Biochemist: The target is ATP synthase epsilon chain, from Clostridiaceae.
Target sequence: MKEIILNIITPEKKFFSGTITKLITEDKEGSLGILPGHMSMVKSLLPHICTFKTKEEKEMKAFISSGILKVDKGSIDILCDSAEWPEDIDVNRAKKAQERAEERIKTMPEGTDIKRAELALKRALIRTKIRNI
Starting antibody, VH and VL, each numbered sequentially along its own chain: VH: QVQLQQSGAELMKPGASVKISCKATGYTITDGNMAWVKQRPGHGLEWIGEINPENGKTNYNEKFKGKATFTADTSSNTAYMQLSSLTSEDSAVYYCARAGSILGTMFYWGQGTTLTVSS VL: DIQMTQTTSSLSASLGDRVTISCRASQDISYALNWYQQKPDGTVKLLIYYADNLFSGVPSRFSGSGSGTDYSLTISNLEQEDIATYFCQQTFSYPLTFGGGTKLEIK

Predicted starting complex, target first:
């Protein structure tokens, strides 16, 4: 099986860089599986659990926030607002963020950006789920 | 408090058109998507589609393309669904619902509008 | 299209019972599943979103569970007001689709 380079980059750091054989990610249309030789594309990503397999056959999972996926000629670049390994997620903080976001969606205070509130809610839900897998 | 108030029941003849309204109070309709759902007895719930009132962008279930047309009037905080070329198959209860554009969850529903199409 | 199946269309139970309603998706929907309650008067309300998150104001006797293709709604300590039809809905991909519904009756 051929190999492909994965880079996961946040504004603060290069979260991951390495050779992989498979990536599973998610856009607004659903789950995306990317193998070596996949055609070039650019996609907007929603918060999701990103799964990939290294060339050593190790399966890895990470929380990926909103971002951009670029697949081009032997490389995958994910440019995202934040990325976290499951063991680094603070579940209590995620639960509190969920409560705040749900309250905004429920009460709709004047000037509420509902799309931003829903993204915050989705981030919290995903963070909680990845810790329970 | 979010509420969605739909227009009243309609009795229509085949071939006619009808426009169902959904007035929002407690929020501004440009803050989220408005979804429309059909319920026939014995057929459960069908997602007809949704409109983003901020930019007018629509997403229709392919089954309802050509049948349903969504519009929104931001000045009256009201969304509309028009059903054209009515047949007996269009007899149903129709709901509007405030849906999230990210989660797709229908957080609040209107009370429903009964449409009866009879010859 | 993702098909959502609620194999039990009607369910009878007694007050105080624990009731479980099942929902199966034709493919993995990654927790993107909601539960709605439709009262006999037609009123529809959200109960559970994203598989197991109780919406604010919903009684704690309602709970959701599941993953992948298989999801469940559980009502503990059944009350008279729980007479309703329960629908699951997937939000993983368009078109959004609902289960056929499970009508709950008190015997």
């Amino acid at each position: 099986m051929k190999e492909i380079i994965l880079n996961i980059i946040t504004p603060e750091k290069k979260f991951f860089s390495g050779t992989i054989t498979k990536l599973i990610t998610e856009d607004k249309e659903g789950s995306l599986g990317i193998l070596p030789g996949h055609m070039s594309m650019v996609k907007s990503l929603l918060p999701h659990i990103c799964t990939f397999k290294t060339k050593e056959e190790k399966e890895m999972k990470a929380f990926i926030s909103s971002g951009i996926l670029k697949v081009d000629k032997g490389s995958i670049d994910i440019l995202c607002d934040s990325a976290e390994w499951p063991e680094d997620i603070d579940v209590n903080r995620a639960k509190k963020a969920q409560e705040r976001a749900e309250e905004r969606i429920k009460t709709m205070p004047e000037g509420t950006d509902i799309k931003r509130a829903e993204l915050a809610l989705k981030r919290a839900l995903i963070r909680t789920k990845i810790r329970n897998i | 408090q979010v509420q969605l108030q739909q227009s009243g029941a309609e009795l229509m003849k085949p071939g006619a058109s009808v426009k169902i309204s959904c007035k929002a109070t407690g929020y501004t309709i440009t803050d989220g998507n408005m979804a429309w759902v059909k319920q026939r007895p014995g057929h459960g719930l069908e997602w007809i589609g949704e409109i983003n009132p901020e930019n007018g962008k629509t997403n229709y279930n392919e089954k309802f393309k050509g049948k349903a047309t969504f519009t929104a009037d931001t000045s009256s905080n009201t969304a509309y669904m028009q059903l054209s070329s009515l047949t007996s198959e269009d007899s149903a209860v129709y709901y509007c619902a405030r849906a999230g554009s990210i989660l797709g969850t229908m957080f609040y529903w209107g009370q429903g509008t009964t449409l009866t199409v009879s010859s | 299209d993702i098909q959502m199946t609620q194999t039990t269309s009607s369910l009878s139970a007694s007050l105080g019972d624990r009731v479980t309603i099942s929902c199966r998706a034709s493919q993995d929907i990654s927790y993107a599943l909601n539960w709605y309650q439709q009262k006999p008067d037609g009123t529809v309300k959200l109960l559970i979103y994203y598989a197991d998150n109780l919406f604010s104001g919903v009684p704690s006797r309602f709970s959701g569970s599941g993953s992948g293709t298989d999801y469940s709604l559980t009502i503990s300590n059944l009350e008279q007001e729980d007479i309703a039809t329960y629908f699951c809905q997937q939000t993983f991909s368009y078109p959004l689709t609902f289960g056929g519904g499970t009508k709950l009756e008190i015997k």
Every structure and every binding effect discussed here is computed, not measured. In round one, the parent, here the starting design, takes three substitutions: Y to M at position 27 of VH, and S to K at position 30 and S to Y at position 56 of VL. What is the net effect on binding?

Structural biologist: No net effect is predicted. VH Y27, in CDR-H1, packs against the target's M108, and M27 hardly reaches it. In CDR-L1, K30 forms a salt bridge with the target's E26, where S30 had no steady contact. In CDR-L2, Y56 still contacts K106 but loses a backbone hydrogen bond to E102. Gains and losses plausibly offset each other. The parent stays.

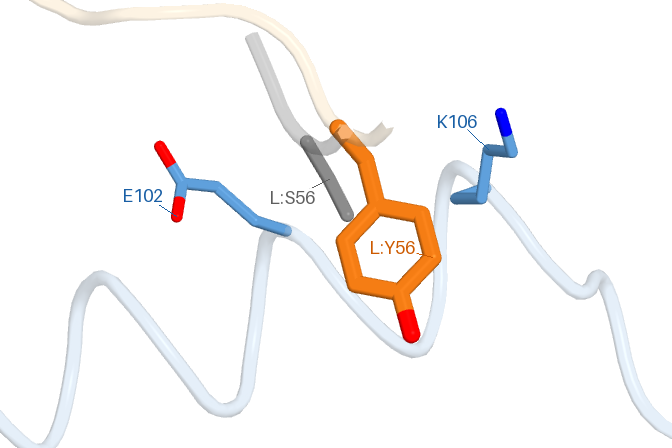
Close-up of S to Y at VL position 56, with the old side chain in gray, the new one in orange and target residues E102 and K106 in blue. Only one of the repeated predictions is pictured each time, with dashes for its possible hydrogen bonds; only those that persist from model to model count as bonds in the text.

Biochemist: Round two: F to Y at position 107 of VH, in CDR-H3, with Y to F at position 31 of VL, in CDR-L1. Does this pair improve complementarity with the target?

Structural biologist: Yes, binding is predicted to improve. VH F107 packs on the target's I105; Y107 keeps that contact and adds packing and a hydrogen bond to E118. VL F31 stays packed on K129, as Y31 was. The tyrosine's added hydroxyl, facing an acidic residue, is a likely contributor, though the two substitutions aren't separated. This variant becomes the parent.

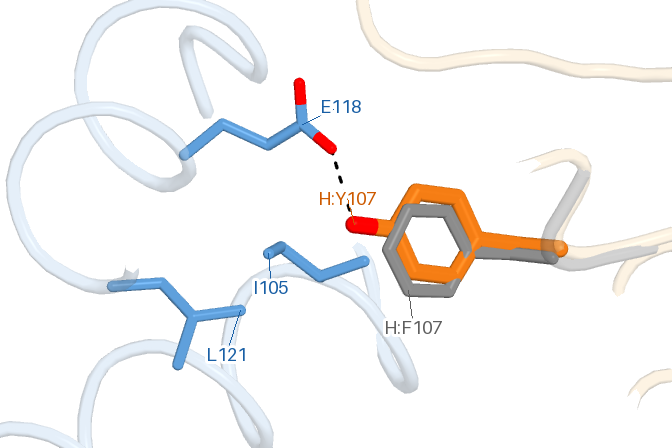
Close-up of F to Y at VH position 107, with target residues I105, E118 and L121.

Biochemist: Round three stays in CDR-L2: Y to F at position 50 and F to Y at position 55, both VL. Is the variant predicted to be an improvement on the parent?

Structural biologist: No, the two are predicted to be roughly equal. F50 packs on the target's L125, I126 and K129 just as Y50 did. Y55 packs on E102, which F55 only grazed, but neighboring S56 loses its backbone hydrogen bond to E102. Y50's hydroxyl made no hydrogen bond to the target, so removing it probably costs little. The parent stays.

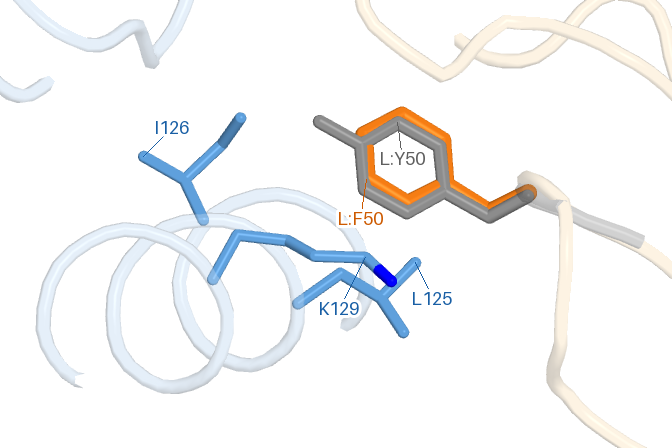
Close-up of Y to F at VL position 50, with target residues L125, I126 and K129.

Biochemist: Round four: I to R at position 102 and T to I at position 105 in CDR-H3 of VH, plus Y to V at position 49 in the VL framework. Is this bad news for binding?

Structural biologist: Yes, bad news: a large predicted loss. In the parent, VH I102 packs among the target's K115, E118, L119 and K122, while T105 has only slight contact with E118. VL Y49 hydrogen-bonds to E102 and packs on E102, L121 and L125. The model finds no reliable placement for the variant, so there are no new contacts to compare. A charged side chain may suit I102's partly greasy surroundings poorly, but the three changes can't be separated. The parent stays.

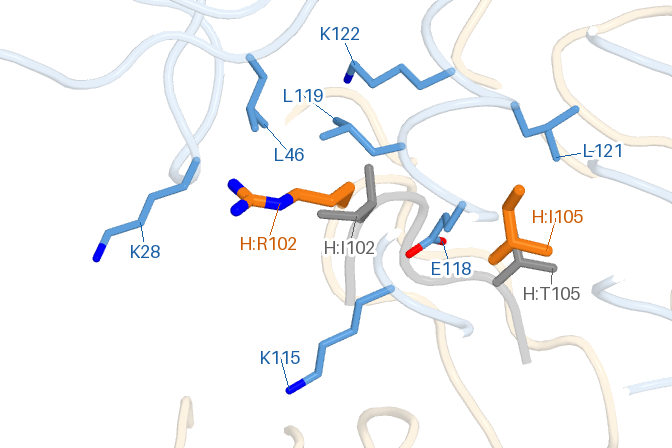
Close-up of I to R at position 102 and T to I at position 105 of VH, with target residues K28, L46, K115, E118, L119, L121 and K122.

Biochemist: Round five: G to N at position 100 and S to F at position 101 of VH, both in CDR-H3, with F to L at position 92 of VL, in CDR-L3. Is binding increased, decreased or unchanged?

Structural biologist: Increased, and by a large predicted margin. N100 now packs on the target's E118. F101 keeps S101's backbone hydrogen bond to E118 and adds packing on I114, K115 and E118. VL L92 still touches E26 and S31 but gives up G30. The binder also shifts: VL F31 reaches I49, and VL Y94 pairs backbone to backbone with E29, while VH Y27 loses M108. F101's large nonpolar surface probably helps, though no single change earns the credit. This is the new parent.

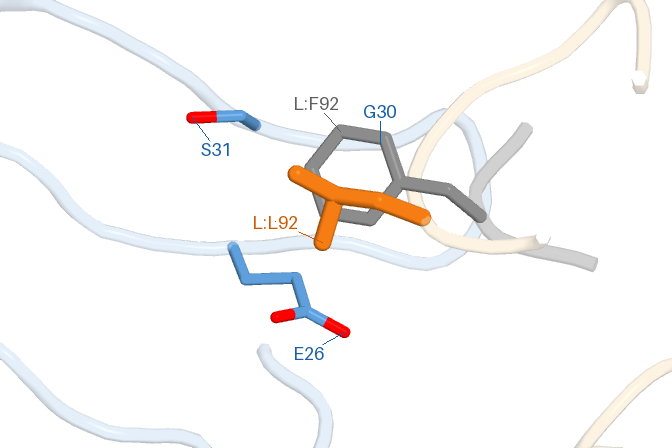
Close-up of F to L at VL position 92, with target residues E26, G30 and S31.

Biochemist: Round six: E to I at position 54 of VH, in CDR-H2, and, in VL, N to E at position 53 and Y to E at position 94. What is the net effect on binding?

Structural biologist: A large net loss is predicted. In the parent, VH E54 comes only marginally near the target's K115, VL N53 hydrogen-bonds to Q98, and VL Y94 packs on E29 besides its backbone pairing. The variant has no trustworthy pose. One plausible problem is E94, which would put a second negative charge beside E29. The parent stays.

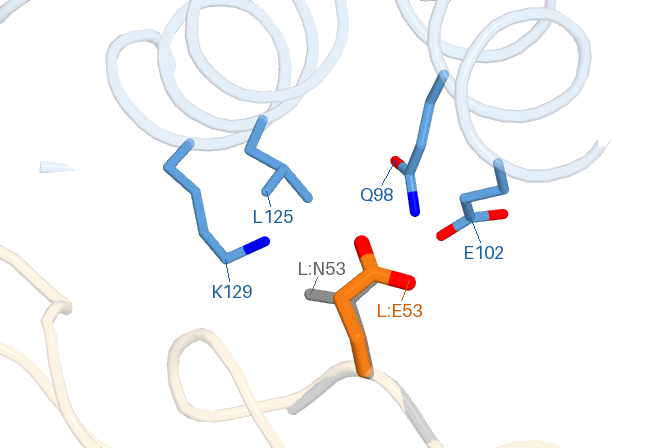
Close-up of N to E at VL position 53, the variant laid onto the earlier design's pose, with target residues Q98, E102, L125 and K129.

Biochemist: Round seven is all VL: F to I at position 31, S to L at position 56 and Y to F at position 94. Does the trio improve complementarity?

Structural biologist: No, binding is predicted to worsen. F31 packs on the target's I49, K129 and I133; I31 keeps only K129. L56 gains packing on K106, and F94 retains both of Y94's contacts with E29. The smaller, non-aromatic side chain at 31 probably covers less of the target, though the set is untested piecemeal. The parent stays.

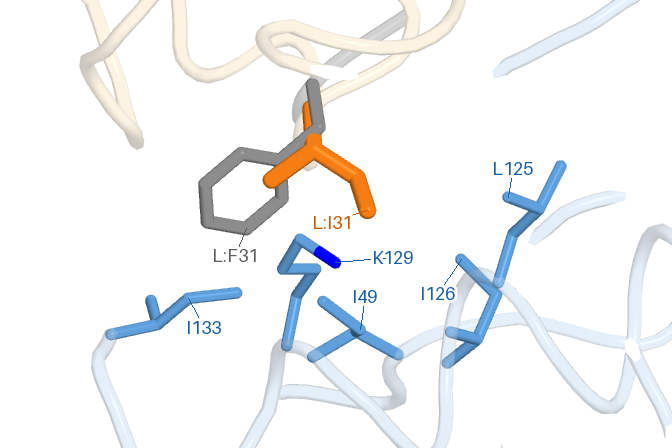
Close-up of F to I at VL position 31, with target residues I49, L125, I126, K129 and I133.

Biochemist: Round eight: D to I at position 52 and L to F at position 92, both VL. Is the variant predicted to be an improvement on the parent?

Structural biologist: No, it is predicted to be a big step backward. D52 holds the target's K129 in a salt bridge; I52 can only pack against it. F92 regains contact with G30, yet nearby S93 and Y94 lose their hydrogen bonds to S31 and E29. Losing the charge pair is a likely part of the cost. The parent stays.

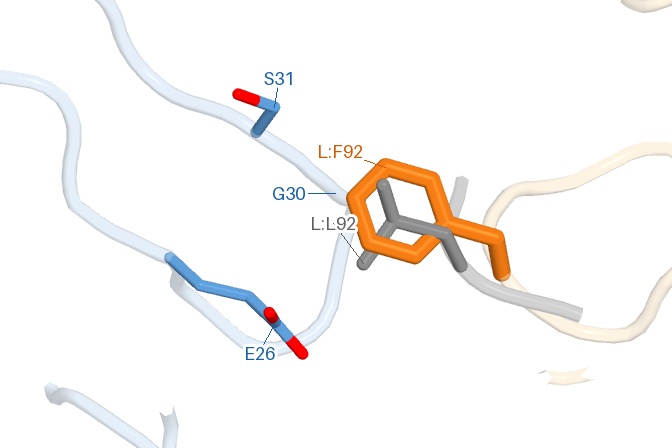
Close-up of L to F at VL position 92, with target residues E26, G30 and S31.

Biochemist: Round nine: D to L at position 31 of VH, with S to F at position 56 and L to N at position 92 of VL. Is this bad news for binding?

Structural biologist: Neither good nor bad, by prediction. VH L31 keeps M108 of the target and adds I114. VL F56 packs on E102 and K106, where S56 made little contact. VL N92 trades packing on E26 and S31 for a hydrogen bond to S31, while S93 loses its own bond there. The extra nonpolar contact seems to be offset elsewhere. The parent stays.

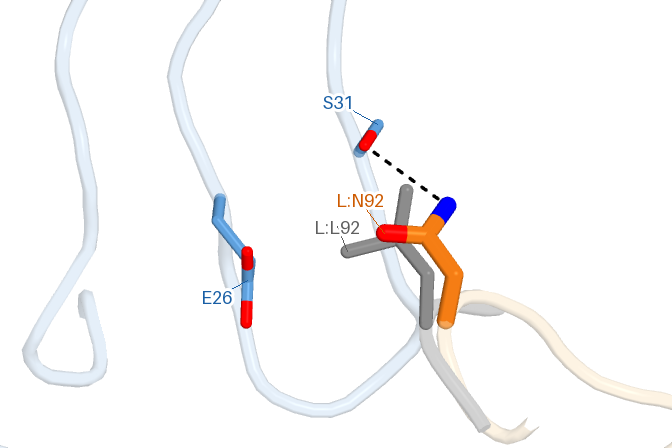
Close-up of L to N at VL position 92, with target residues E26 and S31.

Biochemist: Round ten: P to A at position 53 and G to K at position 104 of VH, with Y to D at position 50 of VL. Is binding increased, decreased or unchanged?

Structural biologist: Increased, by prediction. VH position 53 has no steady contact before or after. K104, in CDR-H3, hydrogen-bonds to the target's K28 backbone, where G104 touched nothing steadily. VL D50 keeps Y50's packing on L125 and replaces its packing on K129 with a salt bridge and a backbone hydrogen bond. Opposite charges at D50 and K129 offer a sensible reason, but K104 may contribute too. This is the new parent.

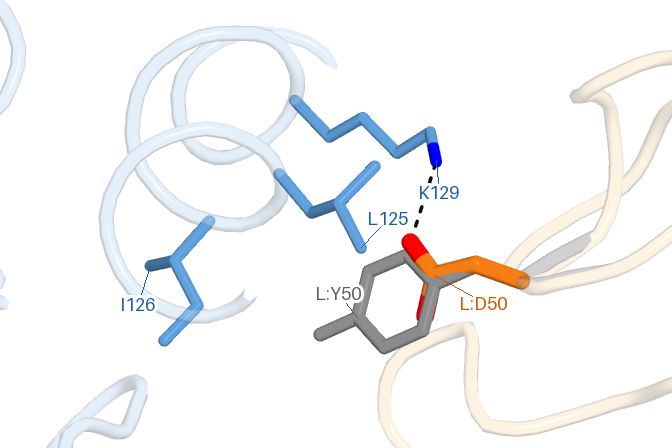
Close-up of Y to D at VL position 50, with target residues L125, I126 and K129.

Biochemist: Round eleven: N to R at position 100 of VH, with F to L at position 31 and Y to N at position 94 of VL. What is the net effect on binding?

Structural biologist: A large net loss is predicted. VH R100 still packs on the target's E118. VL L31 keeps K129 and I133 but drops I49. VL N94 keeps the backbone pairing with E29 and swaps packing for a side-chain hydrogen bond. These modest changes don't fully explain so large a drop. The parent stays.

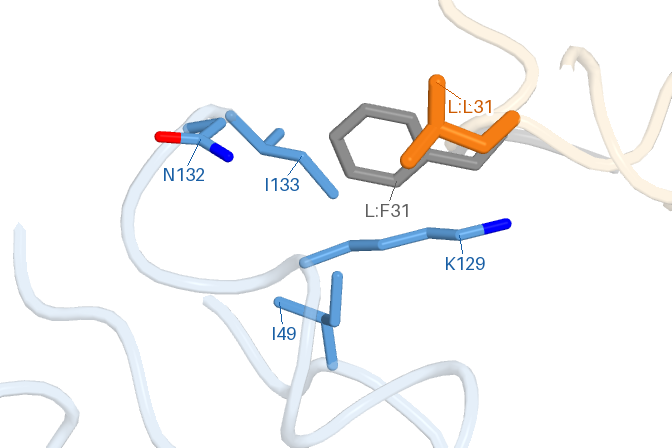
Close-up of F to L at VL position 31, with target residues I49, K129, N132 and I133.

Biochemist: Round twelve: Y to I at position 49 and D to P at position 52, both VL. Does the pair improve complementarity?

Structural biologist: No, binding is predicted to worsen greatly. I49 still packs on the target's L125 but loses Y49's hydrogen bond to E102. P52 packs on K129 without D52's salt bridge. Neither nonpolar replacement can restore those polar interactions, which probably matters. The parent stays.

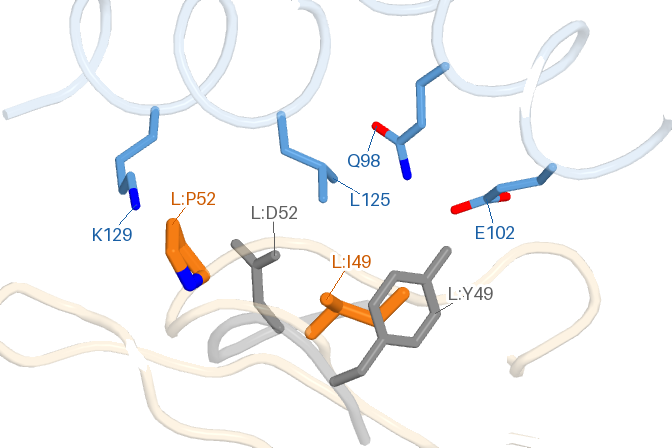
Close-up of Y to I at position 49 and D to P at position 52 of VL, with target residues Q98, E102, L125 and K129.

Biochemist: Round thirteen: I to E at position 102 of VH, with N to Y at position 53 and L to S at position 92 of VL. Is the variant predicted to be an improvement on the parent?

Structural biologist: No, a big step backward is predicted, and the binder sits differently on the target. VH I102 had packed on L46, E118 and L119; E102 instead forms a salt bridge with R116. VL Y53 packs on R93, where N53 had hydrogen-bonded to K129, and S92 makes a backbone hydrogen bond to R116. Putting a charge in I102's largely greasy spot may disfavor the original pose. The parent stays.

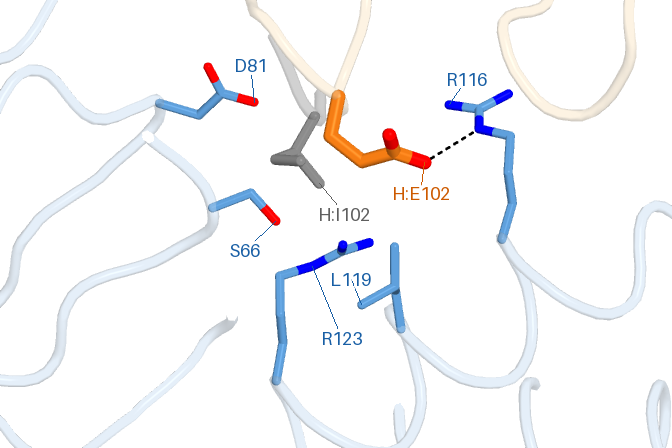
Close-up of I to E at VH position 102, the old binder laid onto the new pose, with target residues S66, D81, R116, L119 and R123.

Biochemist: Round fourteen: N to D at position 100 of VH and D to I at position 50 of VL. Is this bad news for binding?

Structural biologist: Yes, bad news, by prediction. VH D100 still packs on the target's E118, but now with like charges close together. VL I50 keeps L125 and loses both the salt bridge and the backbone hydrogen bond to K129. Unfavorable charge changes at both sites fit the result, without showing which matters more. The parent stays.

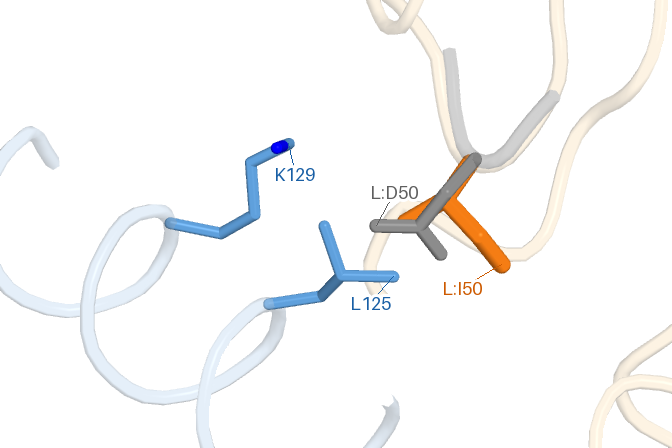
Close-up of D to I at VL position 50, with target residues L125 and K129.

Biochemist: Which design finishes best?

Structural biologist: The round-ten variant, predicted to bind far better than the starting design.
Final VH and VL: VH: QVQLQQSGAELMKPGASVKISCKATGYTITDGNMAWVKQRPGHGLEWIGEINAENGKTNYNEKFKGKATFTADTSSNTAYMQLSSLTSEDSAVYYCARANFILKTMYYWGQGTTLTVSS VL: DIQMTQTTSSLSASLGDRVTISCRASQDISFALNWYQQKPDGTVKLLIYDADNLFSGVPSRFSGSGSGTDYSLTISNLEQEDIATYFCQQTLSYPLTFGGGTKLEIK

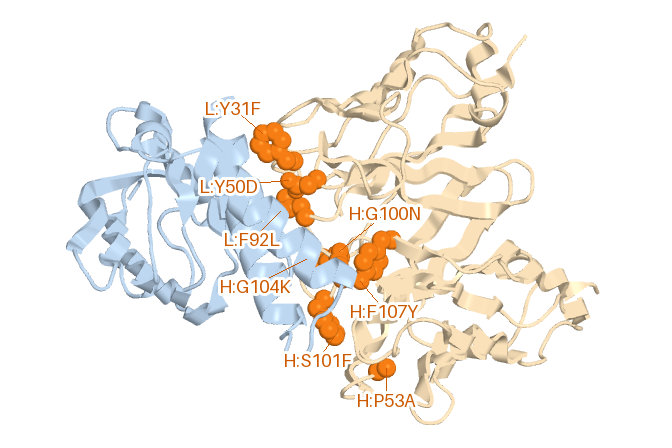
The whole final complex, with the target in pale blue, the binder in pale orange and the side chains that differ from the start as orange spheres.

Biochemist: So what does this target want from a binder?

Structural biologist: The predictions favor a CDR-H3 that lays nonpolar side chains along the target's I114 to K122 stretch: F at VH 101, I at 102 and L at 103. Both charged replacements at 102 came in sets that lost heavily. At VH 100, beside E118, neutral N is favored; sets with R or D there did worse. K at 104 adds a bond to K28's backbone.

On VL, the target's K129 wants acids: D at 50 and D at 52. Y at 49 serves E102 and L125, and an aromatic at 31 covers I49 and I133. Y at 94 sits by E29, where another acid looks unwise. Position 56 seems more forgiving, since sets with Y or F there broke even.

Avoid swapping the K129 acids for nonpolar residues, or charging VH 102. Most substitutions were tested in company, so these remain computed tendencies rather than proven rules for each position.